# Designing a minibinder against a bacterial YEATS domain-containing protein

The target is a YEATS domain-containing protein from bacteria.

Target sequence: MDIQIKQNVIRSSDGRIKYKRFSPNGRDHYHLGVWIDGEERDLDQISFVEYRLHSTFTNPLRRSANRRNNFSITFWTWGMFQIEVTLHLHNGQTQRLSHNLAYQLPADEGNNYVDVSQKEEC

Starting binder: SNFFFSGMSKSEQLLFKAMDMVDVSVNQVGKISKKKVKKIMKMLKGDPEALKLFLFDLKEYKKEQ

Predicted starting complex, target first:
Amino acid sequence: MDIQIKQNVIRSSDGRIKYKRFSPNGRDHYHLGVWIDGEERDLDQISFVEYRLHSTFTNPLRRSANRRNNFSITFWTWGMFQIEVTLHLHNGQTQRLSHNLAYQLPADEGNNYVDVSQKEEC
Amino acid sequence: SNFFFSGMSKSEQLLFKAMDMVDVSVNQVGKISKKKVKKIMKMLKGDPEALKLFLFDLKEYKKEQ
Repeated sequence: MDIQIKQNVIRSSDGRIKYKRFSPNGRDHYHLGVWIDGEERDLDQISFVEYRLHSTFTNPLRRSANRRNNFSITFWTWGMFQIEVTLHLHNGQTQRLSHNLAYQLPADEGNNYVDVSQKEEC
Repeated sequence: SNFFFSGMSKSEQLLFKAMDMVDVSVNQVGKISKKKVKKIMKMLKGDPEALKLFLFDLKEYKKEQ
């Protein structure tokens, strides 16, 4: 079985990277998607996927049984960390993978980003 | 390392938890229920800035649905 872990920084409908501050002096957070990828025959053997996020998440163990979106999860983060991935097969077997969540953020030289924090039109 | 989240304020942690509860619900059932939203708002009641940011984010999230 050849399964890869994929990720992206999720963009708004206009193509810009969304970011959020939770306080005026807080860190910028980005919306991340993580999923598995591989051949259809390999993906079809998987019943559900568990993703273990960093321990600072309230419920760090995430699960997806949705084969149609390649067992995707999403979450907000300001940091980069290792994700432990457990594949649960229909036959009851498990396989464990590890993924380093790391992403490159382009410089804000115009229209690359949209702040979705607190926006009041004046 | 595991210390990437060290130094988050209580306010940041609450808002982070709130937004995460939305993602978990949508990832699992395709939407977030009014009951779940009320539960989140009750959790944020003591932090008006976190509550304000959560309500803004929820509105933006629904526009993308």

Every structure here, like every gain, loss or unchanged result, is a computational estimate rather than a measurement.

## The binder's first and third helices

Were the binder to carry F56E, how would it fare against the target relative to the starting design?

It is predicted to fare worse, so the starting design remains the reference, meaning the best design so far. The mutation replaces an aromatic ring on helix 3 with a negative charge. Neither binder can be placed reliably on the target, so contacts cannot explain the drop.

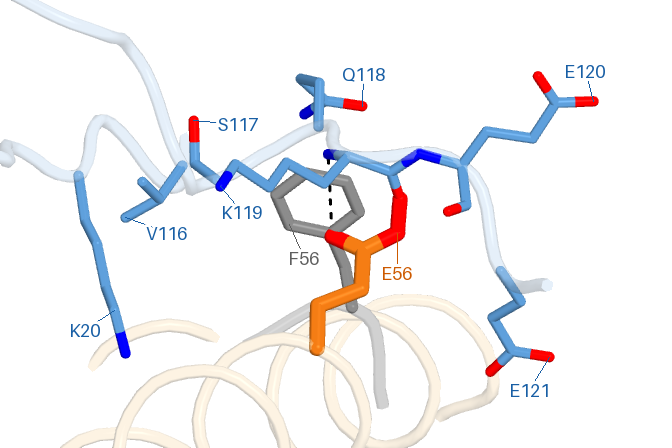
F56E near target Lys20 and Val116 through Glu121, with the old side chain in gray, the new one in orange and target residues in blue. Each close-up shows one of several predicted models, with close polar atoms joined by dashes; the text counts only contacts that most of the models share.

Is binding impaired by L15M+E49D?

Yes, predicted binding is impaired. Both mutations are conservative: a branched hydrophobic side chain on helix 1 becomes a flexible one, and an acid on helix 3 gets shorter. The binding mode is uncertain before and after, and neither mutation can be singled out.

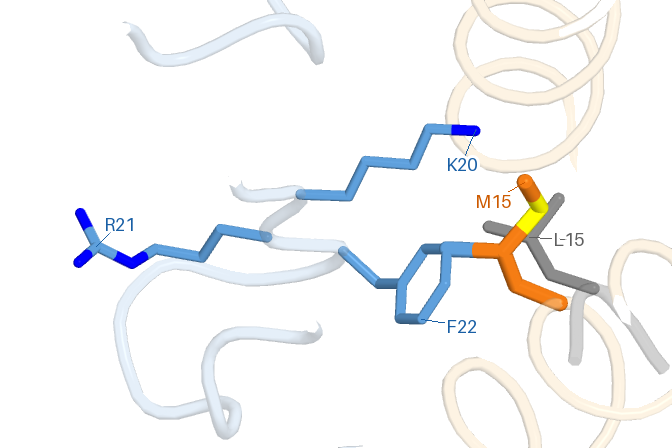
L15M beside target Lys20, Arg21 and Phe22.

What does E12D+N27G do to affinity for the target?

It lowers the computed affinity. Both positions lie in helix 1, where one acid is shortened and an amide side chain is removed. Glycine tends to destabilize helices, but with no dependable model of either complex, that is only a possible cause.

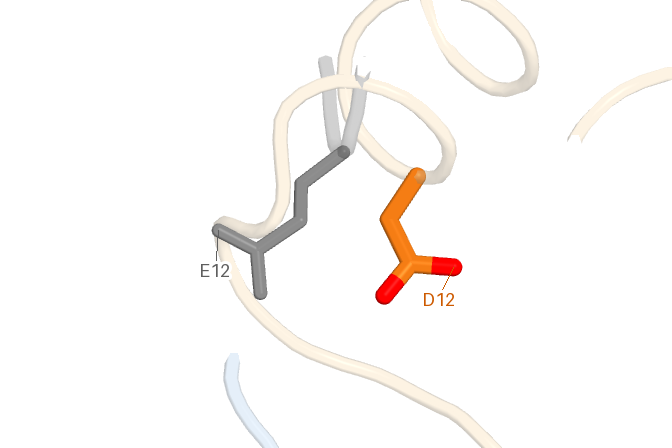
E12D, with the old binder laid onto the new pose and no target residue near enough to draw.

How would a binder carrying L53E compare with the reference?

Likely worse, according to the prediction. A hydrophobic side chain on helix 3 becomes acidic, and the binder still has no well-defined position from which to read a reason.

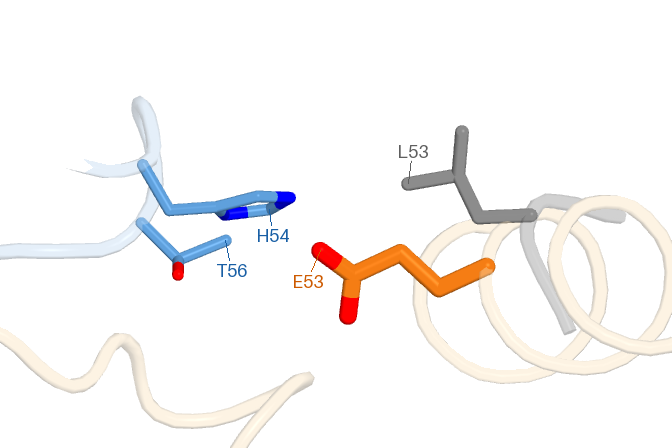
L53E with target His54 and Thr56, the old binder overlaid on the new pose.

Does F3T+L53Q impair binding?

Yes, binding is expected to weaken. Polar side chains replace hydrophobic ones in the binder's N-terminal loop and on helix 3. That may leave less nonpolar surface to bury, though the placement is too uncertain to tell.

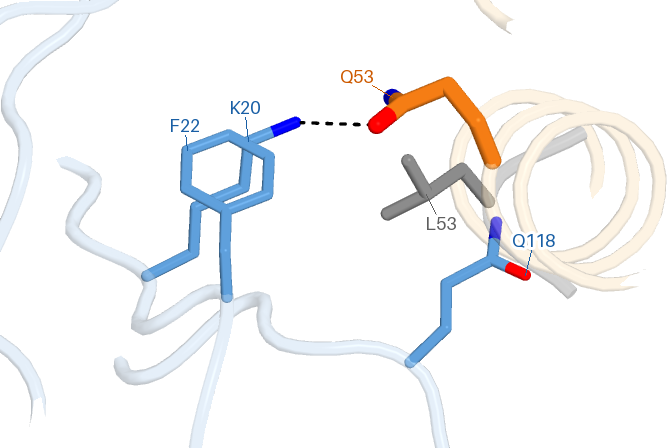
L53Q with target Lys20, Phe22 and Gln118, the old binder overlaid on the new pose.

What happens to affinity with N27Q+D57F?

Predicted affinity falls. The variant lengthens an amide on helix 1 and trades an acid on helix 3 for an aromatic ring. There are again no trustworthy contacts to account for the result.

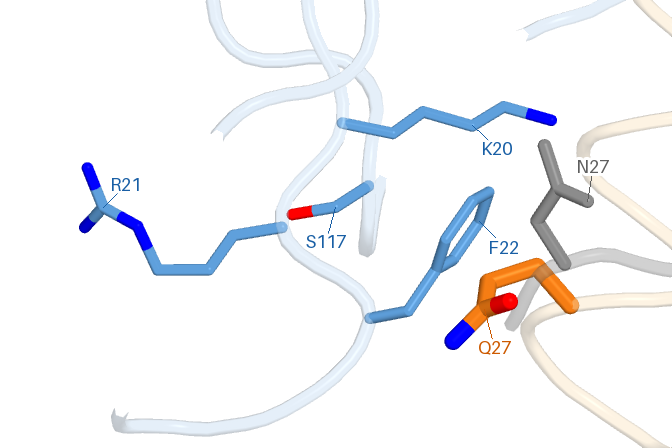
N27Q with target Lys20, Arg21, Phe22 and Ser117, the old binder overlaid on the new pose.

Were the binder to carry K52M+E64K, how would it fare?

It is computed to fare worse than the reference, which is still the starting design. Helix 3 loses a positive charge at one position and turns from negative to positive at another. How either binder meets the target remains unresolved, and so does the cause.

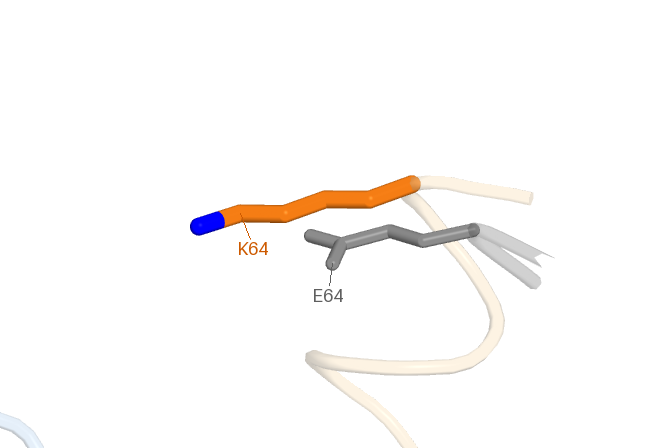
E64K, with the old binder laid onto the new pose and no target residue within drawing range.

Is binding impaired by E12D+D57I?

Not at all; predicted binding is enhanced, and this variant becomes the reference. The binder now takes up a well-defined position. On helix 1, its Asp12 rests against target Phe22 and hydrogen-bonds to the backbone of target Ser23. On helix 3, its Ile57 lies against target Lys20 and Val116.

Isoleucine plausibly suits a valine and the hydrocarbon stem of a lysine better than aspartate does. Still, neither mutation is tested alone, and E12D also appears in an earlier, unfavorable variant, so the credit belongs to the pair.

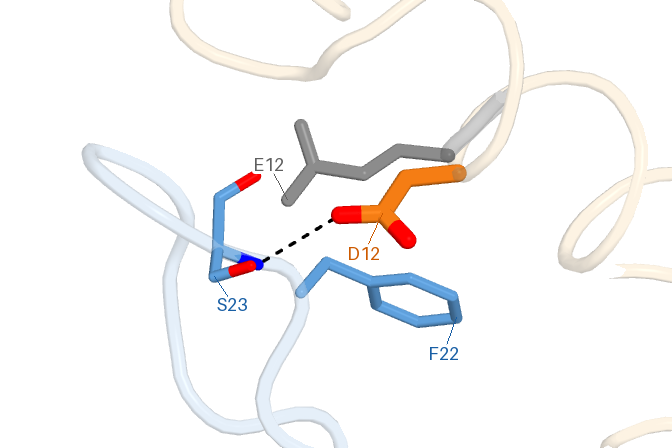
E12D with target Phe22 and Ser23, the old binder overlaid on the new pose.

What does F56E do to affinity in this new background?

It raises predicted affinity greatly and is carried forward. The binder's Phe56 sits against target Val116, Ser117 and Gln118, whereas Glu56 only grazes target Val116, Ser117 and Lys119.

Such light contact does not by itself explain so large a gain. An acid may suit this mostly polar target loop, with its lysine, better than a bulky ring. The same mutation is unfavorable in the starting design, which suggests that its benefit depends on helix 3 already being positioned here.

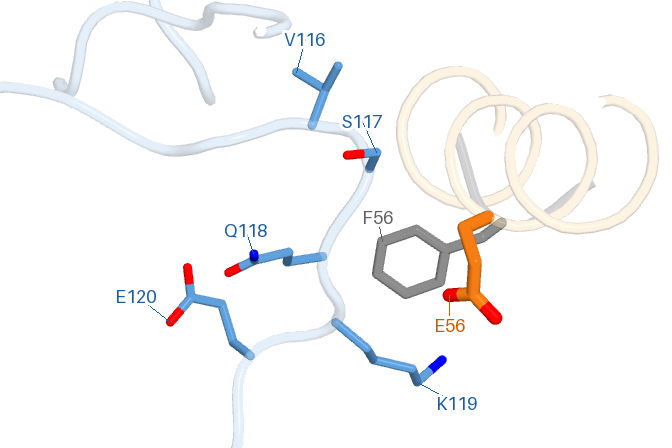
F56E alongside target Val116, Ser117, Gln118, Lys119 and Glu120.

How would the binder fare with V29K?

It is predicted to be about on par with the reference, and the mutation is not kept. Neither valine nor lysine at this helix 1 position makes lasting contact with the target, which probably explains why such different side chains are tolerated.

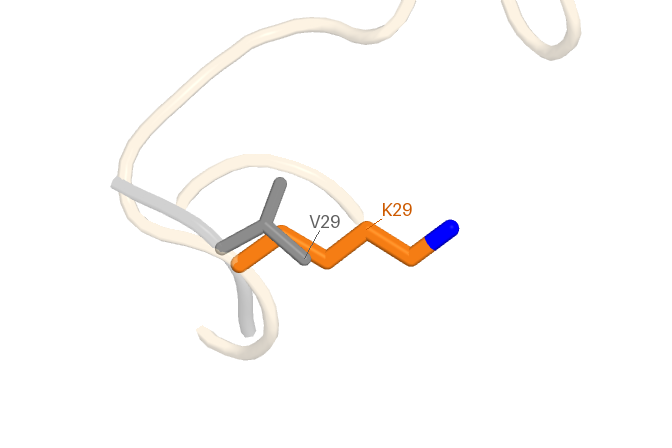
V29K, with no target residue close enough to show.

## The binder's N-terminal loop and helical face

Does S6K+L53E impair binding?

No, modelled binding improves, and both mutations join the reference. In the binder's loop, Ser6 brushes target Asn25, and Lys6 is similarly light on target Asn25 and Gly26. On helix 3, the binder's Leu53 scarcely reaches target Ser117, while Glu53 settles against it and forms a salt bridge with target Lys20.

That charge pair is an appealing explanation, although a contribution from S6K cannot be excluded. L53E alone is unfavorable in the starting design, so any benefit from the acid probably requires a binder that holds it near the lysine.

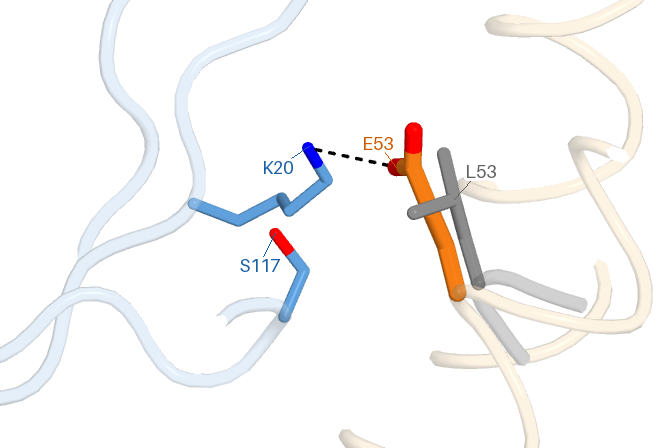
L53E beside target Lys20 and Ser117.

What does F3S+F16Y do to affinity?

It lowers the expected affinity sharply. The binder's loop residue Phe3 lies against target Trp78, which the small Ser3 hardly reaches. On helix 1, the binder's Phe16 nestles among target Phe22, His29, Phe57 and Trp76. Tyr16 gains a hydrogen bond to the backbone of target Trp76 but loses contact with target Phe57.

Both mutations give up aromatic packing, and the new hydrogen bond apparently cannot compensate. Their separate costs are unknown.

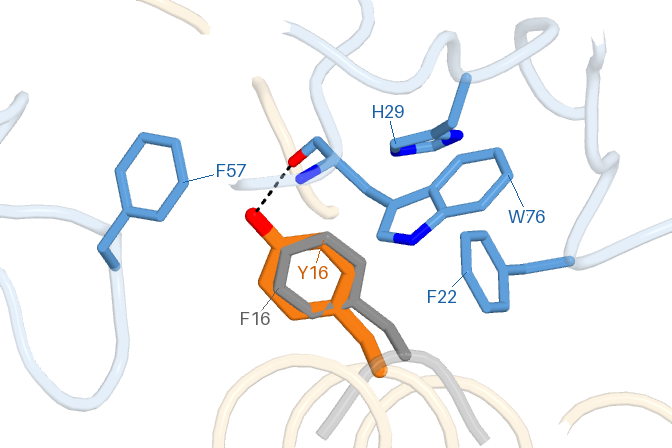
F16Y among target Phe22, His29, Phe57 and Trp76.

Were the binder to carry Q28E, how would it compare with the reference?

It is predicted to fare far worse. The binder's Gln28, on helix 1, has no persistent target contact, yet with Glu28 the complex is no longer well defined. Direct contacts do not explain this. The added charge might disturb the helix or its electrostatic surroundings.

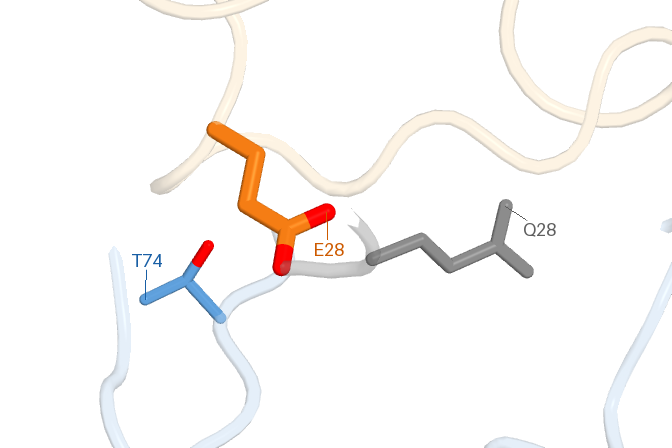
Q28E near target Thr74, with the variant laid onto the earlier design's pose.

Is binding impaired by D20R+N27S?

Yes, predicted binding is severely impaired, and the binder loses its clear placement. In the reference, binder Asp20 forms a salt bridge with target Arg62. Further along helix 1, binder Asn27 rests on target Ile73 and hydrogen-bonds to both the backbone and side chain of target Thr74.

Arginine would set one positive charge against another, and serine may be too short to reproduce the amide's bonds to the target strand. Either or both could be responsible.

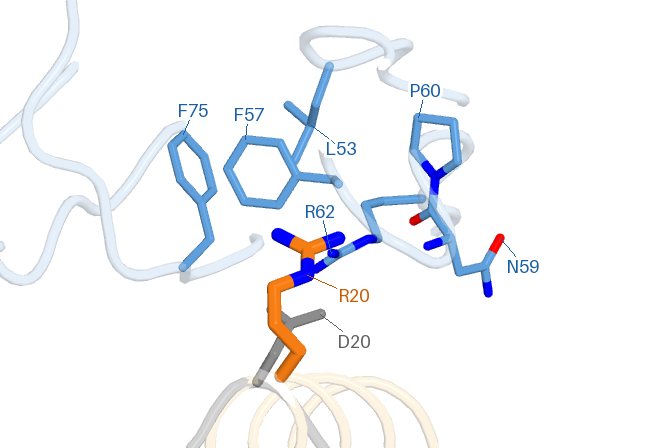
D20R with target Leu53, Phe57, Asn59, Pro60, Arg62 and Phe75, the variant laid onto the earlier design's pose.

What effect does F4L have on affinity?

It leaves computed affinity essentially unchanged, and the reference keeps Phe4. That loop residue contacts target His54, Thr56, Phe57 and Phe81. Leu4 retains target Thr56 and Phe57, and exchanges the others for target Trp78, to which its backbone also hydrogen-bonds. The new interactions seem to offset the lost ones, suggesting that this site accepts a sizeable hydrophobic group without requiring a ring.

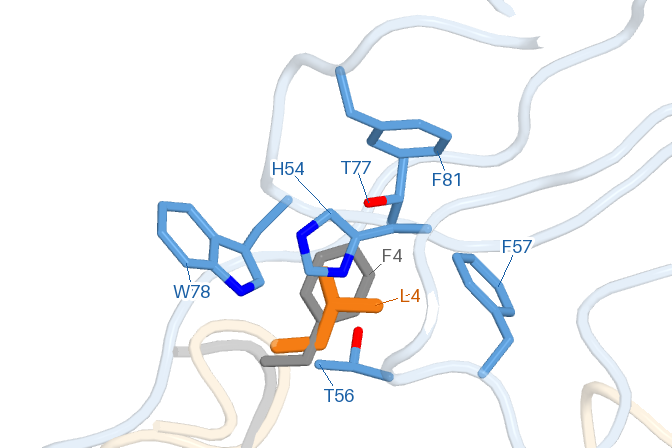
F4L among target His54, Thr56, Phe57, Thr77, Trp78 and Phe81.

## Around target Lys18, Lys20, Phe22 and Thr74

How would a binder with E53H+E64W fare?

Far worse than the reference, by prediction. On helix 3, the binder's Glu53 and Glu64 form salt bridges with target Lys20 and Lys18, respectively. His53 keeps no stable target contact, and Trp64 leans on target Lys18 without a charge to pair with it. Elsewhere, binder Phe3 loses its packing against target Trp78, as does binder Glu56 against target Ser117.

Removing both acids plausibly loosens the hold on this basic strand, though the effect cannot be divided between them.

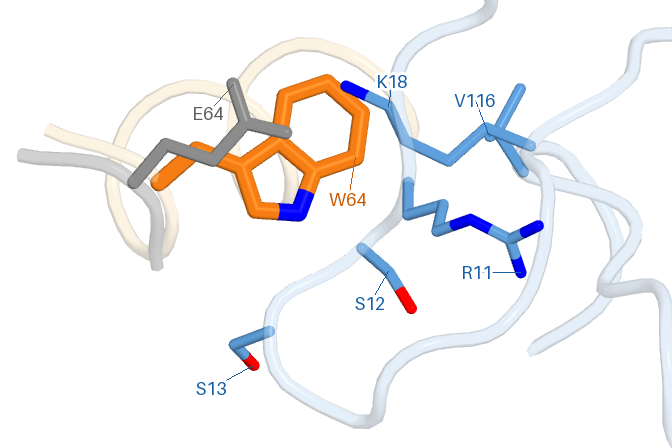
E64W with target Arg11, Ser12, Ser13, Lys18 and Val116.

Does M8A impair binding?

Yes, modelled binding is greatly impaired. The binder's loop residue Met8 lies against target Phe22, while Ala8 has no consistent target contact. The binder also shifts, and its Phe3 loses its hold on target Trp78. This single mutation suggests that the long methionine side chain both covers the target's ring and helps position the loop.

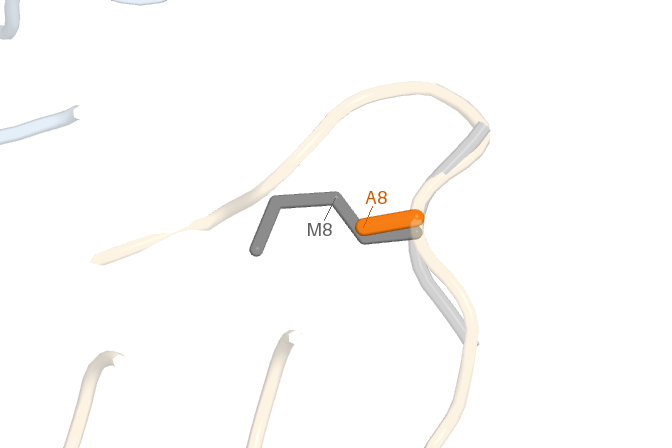
M8A, with the old binder laid onto the new pose and no target residue near enough to draw.

What does D12V+N27H do to affinity?

It lowers predicted affinity steeply, leaving the binding mode uncertain. Both mutations are on helix 1. Valine's side chain cannot replace the hydrogen bond from binder Asp12 to the backbone of target Ser23. The bulkier histidine may not fit where binder Asn27 meets target Ile73 and Thr74. With both polar sites changed together, neither can take the blame alone.

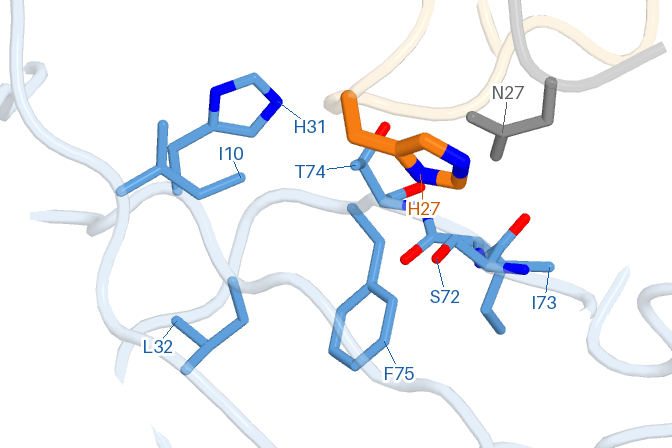
N27H with target Ile10, His31, Leu32 and Ser72 through Phe75, the variant laid onto the earlier design's pose.

## The interface as a whole

The best design carries S6K+E12D+L53E+F56E+D57I. It is predicted to bind far better than the starting design, with a confidently modelled interface.

Final binder: SNFFFKGMSKSDQLLFKAMDMVDVSVNQVGKISKKKVKKIMKMLKGDPEALKEFLEILKEYKKEQ

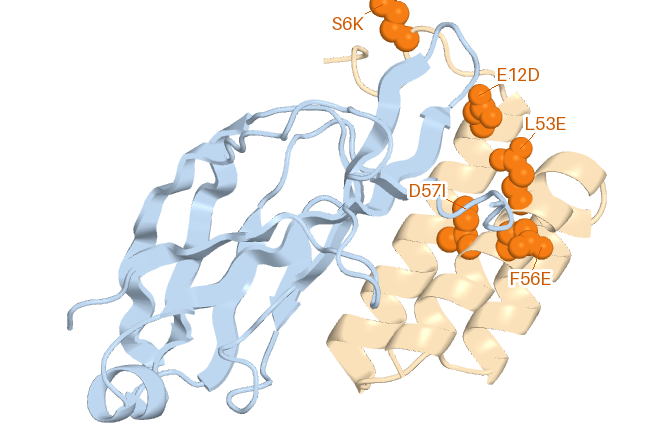
The final complex, with the target in pale blue, the binder in pale orange and side chains that differ from the start as orange spheres.

The predictions favor large hydrophobic side chains against the target's aromatic surface. In the binder's loop, Phe3 meets target Trp78, Phe4 meets target Phe57 and Phe81, and Met8 covers target Phe22. Leucine serves about as well at binder position 4. On helix 1, binder Leu15, Phe16 and Met19 extend this packing across target Phe22 and Trp76.

The favored design also has short polar side chains on helix 1: Asp12 for the backbone of target Ser23, Asp20 for target Arg62, and Asn27 for target Thr74. Binder Asp23 hydrogen-bonds to target His31, Thr74 and Trp76, and binder Tyr61 on helix 3 bonds to the same tryptophan, although no variant tests either position.

On helix 3, the predictions favor glutamates at binder positions 53, 56, 60 and 64, facing target Lys20, Lys119 and Lys18, with a hydrophobic Ile57 among them against target Val116. The gains involving binder Glu53 and Glu56 appear only once its Asp12 and Ile57 are present.

The predictions argue against truncating binder Met8 or placing glutamate at binder position 28. Paired mutations also caution against shrinking the binder's Phe3, removing its salt-bridging acids or replacing its Asp12 and Asn27.